Binder mutations at the sheet edge of a Cenarchaeum ACT domain-containing protein

The binder covered the edge of a β-sheet, the sheet's aromatic face and a neighboring helix on its target, an ACT domain-containing protein from an unclassified Cenarchaeum. All structures and effects on binding described here were computed, and none was measured.

Target sequence: MRVSGVSVPDAVREVISRNRAVYDCLRMNIINYTALALRIQHEVEGETGRPVNLNTLVVAIKRYADSFKDQDWAENERVLENSRMTLTDGMLDVRLSVGEGGIDAADILTKFSQTTDNYDFFRMSDSVRFLVEDEEAIREILDGILGKRTYVRGLARIRISVPTDRSWPDAISFIANVLHNNGIELKDAFFNLDYITLVVEENHASRAYEILRSVRAL

Starting minibinder, 65 residues: VKKLPDYRFIIYFPMEFTAASIDILKRVFEIILSSPTIEEAEEKTKKFLKENGIPEEHLAVQFFN

Backbone model:
Amino acid sequence: MRVSGVSVPDAVREVISRNRAVYDCLRMNIINYTALALRIQHEVEGETGRPVNLNTLVVAIKRYADSFKDQDWAENERVLENSRMTLTDGMLDVRLSVGEGGIDAADILTKFSQTTDNYDFFRMSDSVRFLVEDEEAIREILDGILGKRTYVRGLARIRISVPTDRSWPDAISFIANVLHNNGIELKDAFFNLDYITLVVEENHASRAYEILRSVRAL
Amino acid sequence: VKKLPDYRFIIYFPMEFTAASIDILKRVFEIILSSPTIEEAEEKTKKFLKENGIPEEHLAVQFFN
């Protein structure tokens, strides 16, 4: 039975969605649209009940393919629009246990802040943690500390400043998916409204940075 | 126009990025953004993390002005 008024876009969507392999290849943007149009033309004409020009079909297929991009990537790509990214290598992670050695974390933080503006500090219930550049002046402060501590060297820090105010949950998900899909192993992450801080091993840092930078450009 | 809290915060997140861990992080972010004061944000985040069995070694939040 013919159904008058079925549009070409609706027919394309129906015919393609019935074939999971074609649907998946179209989502992945690995199908030649003209070749697909030739293969499905008769099926589409069956749904519309009238002849369909090949060029019209190619345009309809392209528009359907583009709709996948608009739904997922366009919004996520905008969360990194106008972002700034910096990479700092030579980072040192210092962890100090509270209650041993009598060291006051506030005194150490004061000494670091007098030496550098480029540190991260985090207080836990039984320890404090610093992420600082591995410089001689910092090492001298650390050598003067009595007490239990651990160091991790050879780290790098990537900071992403995003000028957005309500897409932070989406930005986090997007960045997480990008890193996961590219096999980037994080040592740590820190989040606030001003920036996202990612900690990686130094020898993986340039790859991680370029991957993140590449998705910003889109 | 969005309203942001007047206070500042840092979320420490050393967990592996999985669908589950990222959902927890987003929920913490949402709690903070909907809390107008440090006291409310700290109380709600501590409660949420405790109820979900998340120790501070896996996710911790530091608040400051």

The binder's first strand paired with the target backbone at Ala189 and Phe191 and laid side chains over target Phe122 and Phe190. Its first helix met the target helix bearing Trp168 and Ile172, while a later loop reached target Met124 and Ser125. Each step mutated the best binder so far, called the parent sequence, and was compared with it.

Step 1. Together, p.Glu56Ser, p.Glu57Ala and p.Ala60Leu were predicted to be deleterious. Binder Glu56 had rested against target Met124 and hydrogen-bonded to Ser125, including its backbone, whereas the shorter serine made no lasting contact. Binder Leu60 touched target Met124 instead of Phe122, apparently too little compensation. The parent sequence was kept.

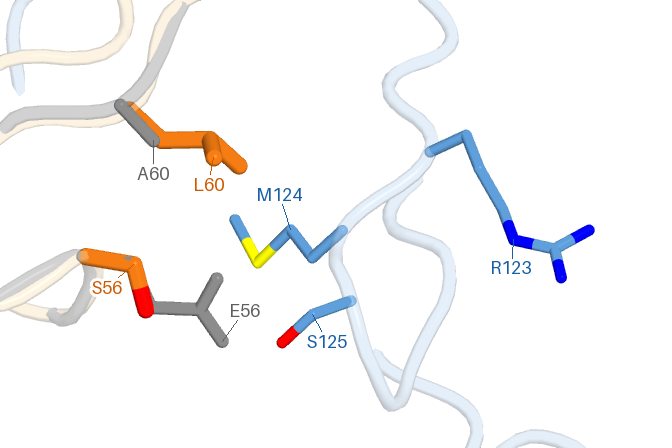
p.Glu56Ser and p.Ala60Leu near target Arg123, Met124 and Ser125, with the old binder overlaid on the new pose, old side chains gray, new ones orange and target residues blue. Dashes in these pictures mark polar contacts in a single prediction; the text counts only contacts that most of the models share.

Step 2. The pair p.Tyr12Arg and p.Pro14Ser was predicted to be beneficial. On the binder's first strand, arginine kept the tyrosine's contacts with target Phe122 and Phe190 and replaced a hydrogen bond to Asp188 with a salt bridge. That attraction may have outweighed the like charge of target Arg129 nearby. Binder Ser14 only grazed the target, though its share was not isolated. Both mutations entered the parent sequence.

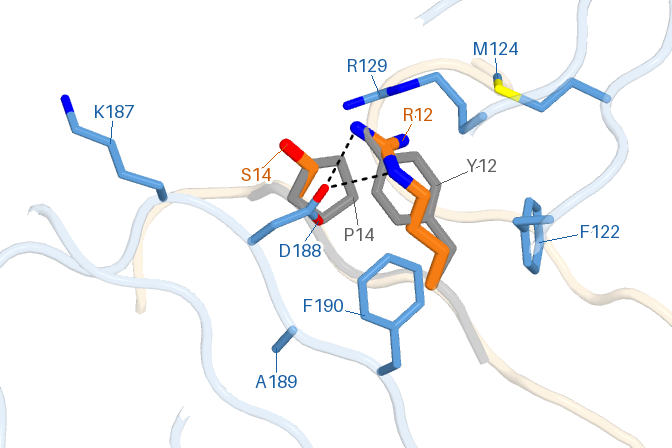
p.Tyr12Arg and p.Pro14Ser with target Phe122, Arg129, Asp188 and Phe190.

Step 3. Combining p.Ile10Leu, p.Phe13Leu and p.Ile22Val was predicted to be neutral. Binder Leu10 added a contact with target Asn192, and Leu13 preserved the strand pairing at target Ala189. In the binder's helix, the smaller Val22 lost target Ala176. Small gains and losses may have canceled, and none of the mutations was retained.

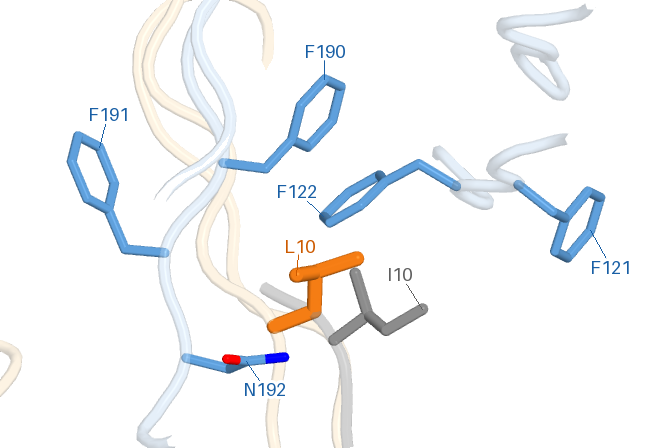
p.Ile10Leu beside target Phe122, Phe190 and Asn192.

Step 4. The prediction for p.Phe13Leu, p.Phe29Arg and p.Ala60Gly was strongly deleterious. Binder Phe29 had nestled among target Trp168, Ile172 and Phe191. Arginine left the latter two and bonded to the backbone of target Arg166, suggesting that a charge suited this hydrophobic patch poorly. Binder Leu13 also lost target Phe191, and Gly60 scarcely reached target Phe122. The parent sequence stood.

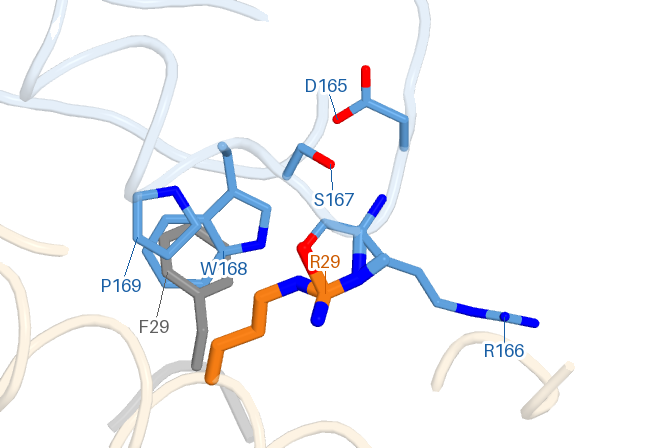
p.Phe29Arg near target Arg166, Trp168 and Pro169, with the old binder overlaid on the new pose.

Step 5. The loop mutations p.Glu56Gln and p.Glu57Lys were predicted to be deleterious. Glutamine removed a charge close to target Asp126, but it also lost the hydrogen bonds to Ser125, and binder Lys57 found no partner. A carboxylate is a stronger hydrogen-bond acceptor than an amide, which may explain why similar length was not enough. Neither mutation was kept.

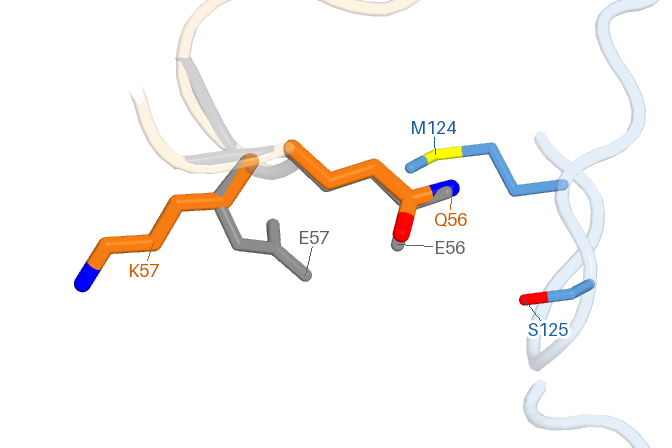
p.Glu56Gln and p.Glu57Lys by target Met124 and Ser125, with the old binder overlaid on the new pose.

Step 6. With p.Ile10Lys, p.Arg12Lys and p.Ile22Val, the predicted effect was deleterious. Binder Lys10 bonded to the backbone of target Phe121 but gave up Phe190. Binder Lys12 remained near target Arg129 without bridging to Asp188, so it probably bore the repulsion without the reward. The parent sequence was unchanged.

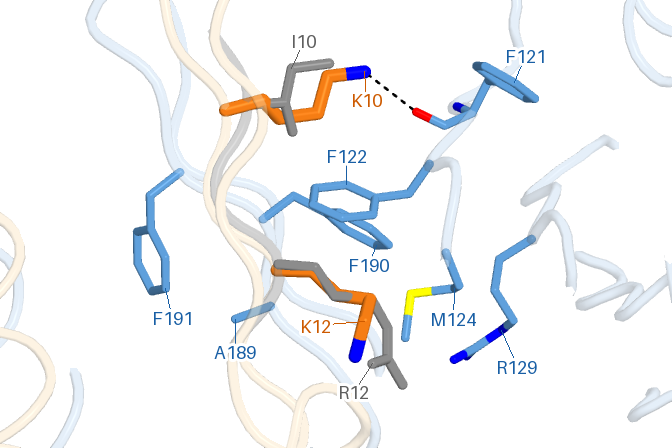
p.Arg12Lys and p.Ile10Lys among target Phe121, Phe122, Arg129 and Phe190.

Step 7. Introducing p.Glu56Ile and p.Glu57Trp was predicted to be strongly deleterious. Isoleucine still touched target Met124, but its hydrocarbon side chain could not hydrogen-bond to Ser125, and the tryptophan never settled on the target. Hydrophobic bulk seemed a poor substitute for polar bonds in this binder loop, and the pair was dropped.

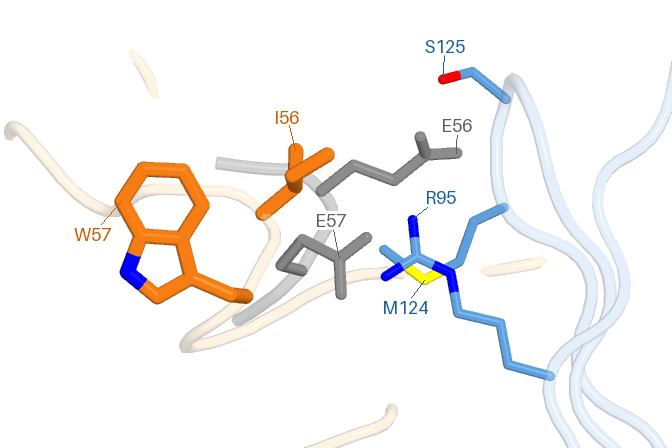
p.Glu56Ile and p.Glu57Trp near target Arg95, Met124 and Ser125.

Step 8. The set p.Arg12Tyr, p.Phe17Tyr and p.Glu56Asn was predicted to be strongly deleterious. Binder Tyr12 recovered its original hydrogen bonds at the expense of the salt bridge to target Asp188, and the short Asn56 only brushed target Ser125. Binder Tyr17 kept its contacts with target Ala176 and Leu186, so the other two mutations were the likelier causes. The parent sequence remained.

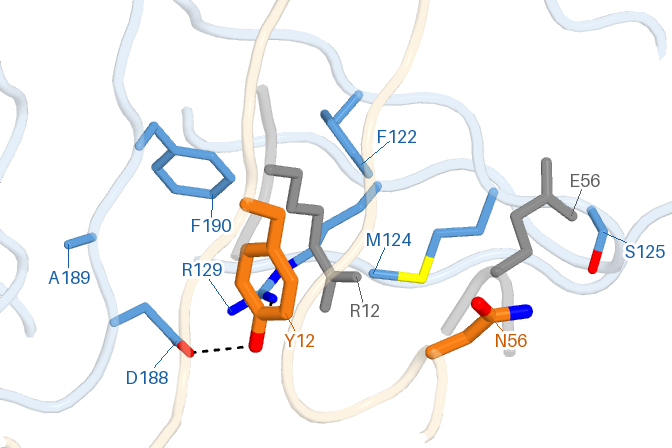
p.Arg12Tyr and p.Glu56Asn with target Met124, Ser125, Arg129 and Asp188.

Step 9. A beneficial effect was predicted for p.Ile10Leu, p.Phe29Met and p.Phe64Trp. Binder Leu10 again reached target Asn192 while covering Phe122 and Phe190. Binder Met29 kept only target Trp168 from the phenylalanine's contacts, and Trp64 lay off the interface. The contacts did not clearly explain the gain, since Leu10 had also appeared in the neutral step 3. All three joined the parent sequence, whose model now showed binder Glu57 in a salt bridge with target Arg95.

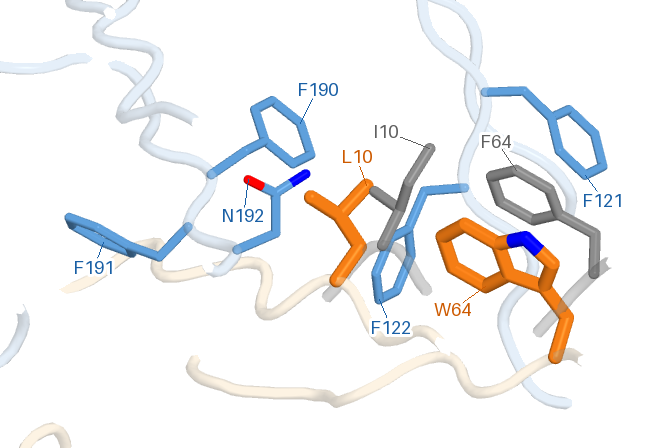
p.Ile10Leu and p.Phe64Trp, shown with target Phe122, Phe190 and Asn192.

Step 10. Jointly, p.Ser14Asp, p.Leu25Val and p.Glu56Lys were predicted to be strongly deleterious. Binder Asp14 placed a negative charge beside target Asp188, probably causing repulsion. Lys56 lost the bonds to target Ser125, and the neighboring bridge to Arg95 disappeared. Binder Val25 still touched target Ile172 and Phe191. The variant was discarded.

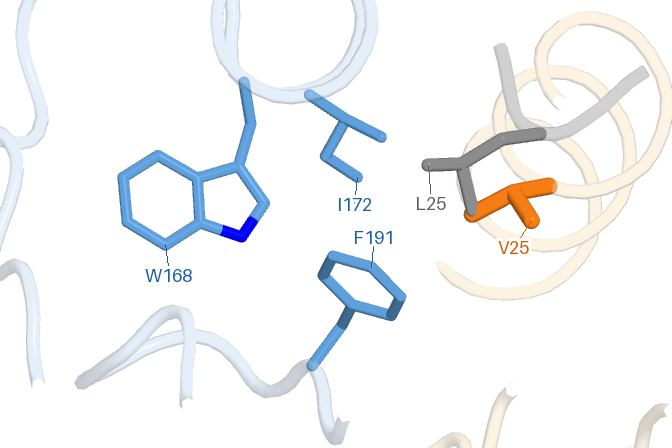
p.Leu25Val against target Trp168, Ile172 and Phe191.

Step 11. For p.Arg12His with p.Phe13Met, the prediction was deleterious. Binder His12 hydrogen-bonded to target Arg129 and Asp188, much as tyrosine had, but this mostly uncharged side chain formed no salt bridge. Binder Met13 kept the phenylalanine's contacts, which pointed tentatively to position 12, although the Arg95 bridge was also lost. The parent sequence was retained.

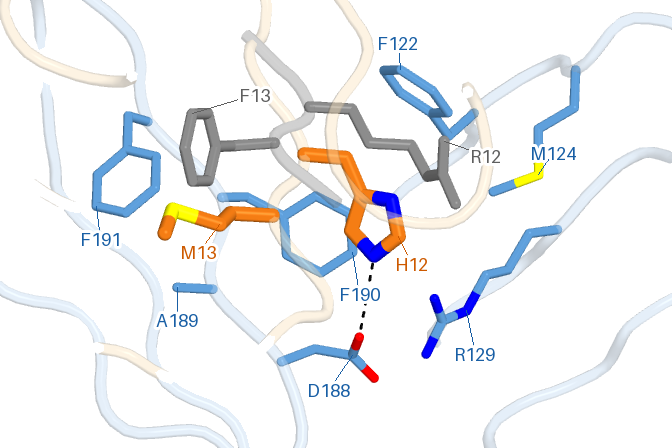
p.Arg12His and p.Phe13Met with target Arg129, Asp188, Ala189 and Phe191.

Step 12. The mutations p.Leu10Phe, p.Asp23Tyr and p.Glu56Ala were predicted to be strongly deleterious. Despite its size, binder Phe10 lost target Phe190, perhaps because a rigid ring fitted less well than leucine. Ala56 abandoned target Met124 and Ser125, while binder position 23 stayed clear of the target. None was carried forward.

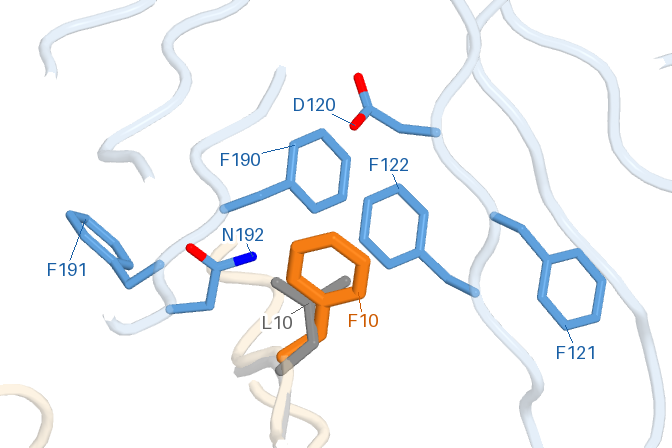
p.Leu10Phe near target Phe122, Phe190 and Asn192.

Step 13. A neutral result was predicted for p.Lys2Leu and p.Ile22Val. Binder position 2 had no lasting contact either way. Val22 stayed against target Ser173 and exchanged Ala176 for Trp73, suggesting that this helix position tolerated a slightly smaller side chain. The parent sequence stayed as it was.

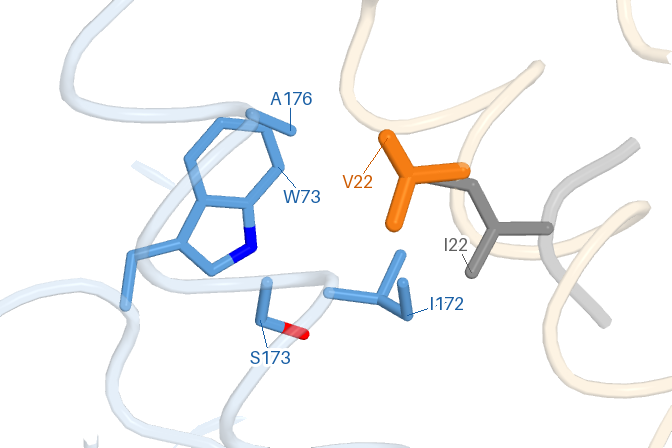
p.Ile22Val with target Trp73, Ser173 and Ala176.

Step 14. Taken together, p.Leu10Ile, p.Glu56Lys and p.Ala60Arg were predicted to be deleterious. Binder Ile10 no longer reached target Asn192, and Lys56 disengaged from the target. Binder Arg60 formed its own hydrogen bond to target Ser125 but left Phe122, and apparently could not stand in for the glutamate. These mutations were set aside.

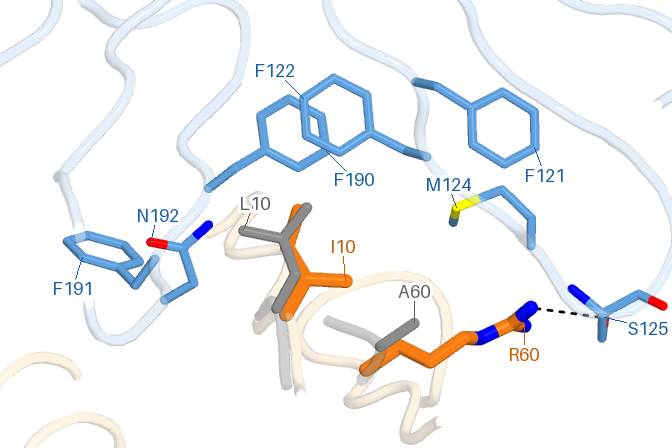
p.Leu10Ile and p.Ala60Arg with target Phe122, Ser125, Phe190 and Asn192.

Step 15. The pair p.Ile38Lys and p.Glu42Arg was predicted to be neutral. Both positions lay in the binder's second helix and made no lasting target contact before or after, which probably explained why the added positive charge mattered little. The parent sequence was kept.

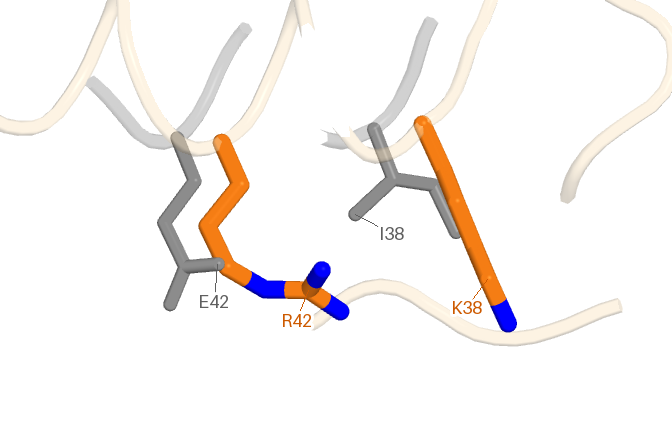
p.Ile38Lys and p.Glu42Arg, with no target residue close enough to draw.

Step 16. The combination of p.Arg12Met, p.Leu25Gln and p.Lys26Gln was predicted to be strongly deleterious. No reliable bound arrangement emerged, so new contacts could not be assigned. In the parent sequence, binder Arg12 had bridged to target Asp188, Leu25 had covered target Ile172 and Phe191, and Lys26 had bonded to target Ser173. Disturbing strand and helix at once may have been too much, and the variant was rejected.

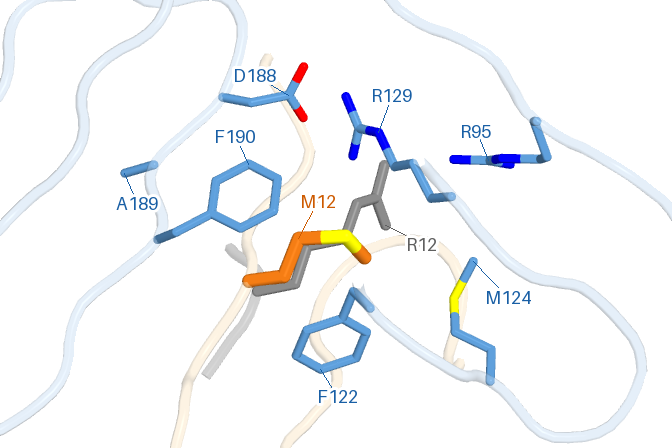
p.Arg12Met in an uncertain pose near target Phe122, Arg129, Asp188 and Phe190.

The best design came from step 9 and carried p.Ile10Leu, p.Tyr12Arg, p.Pro14Ser, p.Phe29Met and p.Phe64Trp. It was predicted to bind better than the starting design, with a confidently modelled interface.

Final sequence: VKKLPDYRFLIRFSMEFTAASIDILKRVMEIILSSPTIEEAEEKTKKFLKENGIPEEHLAVQFWN

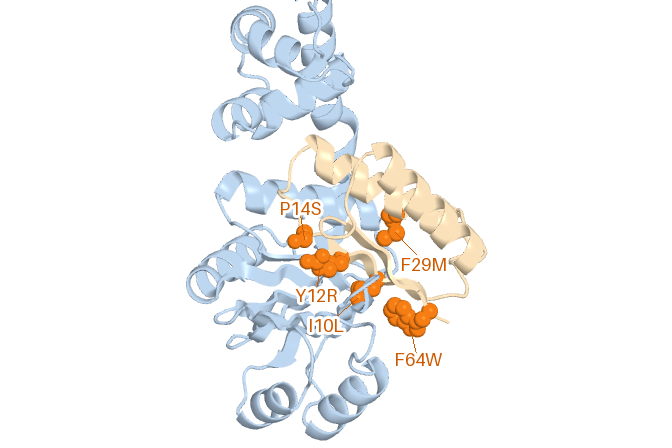
The final complex, with the target pale blue, the binder pale orange and side chains that differ from the start as orange spheres.

Because mutations came in groups, preferences at single positions remained inferences. The predictions favored a binder strand paired through positions 11 and 13 with target Phe191 and Ala189, with leucine at 10 over target Phe122 and Phe190 and arginine at 12 reaching Asp188. Along the target helix, they favored hydrophobic side chains at binder positions 17, 22, 25 and 29, with Lys26 near target Ser173. The most consistent preference was for binder Glu56 bonding to target Ser125, since every variant that replaced it fared worse. Nearby, the favored design kept binder Glu57 facing target Arg95 and a small Ala60 against Phe122. The predictions argued against charge at binder positions 10 and 29, an acid at 14 beside target Asp188, and exchanging the loop's glutamates for hydrophobic bulk.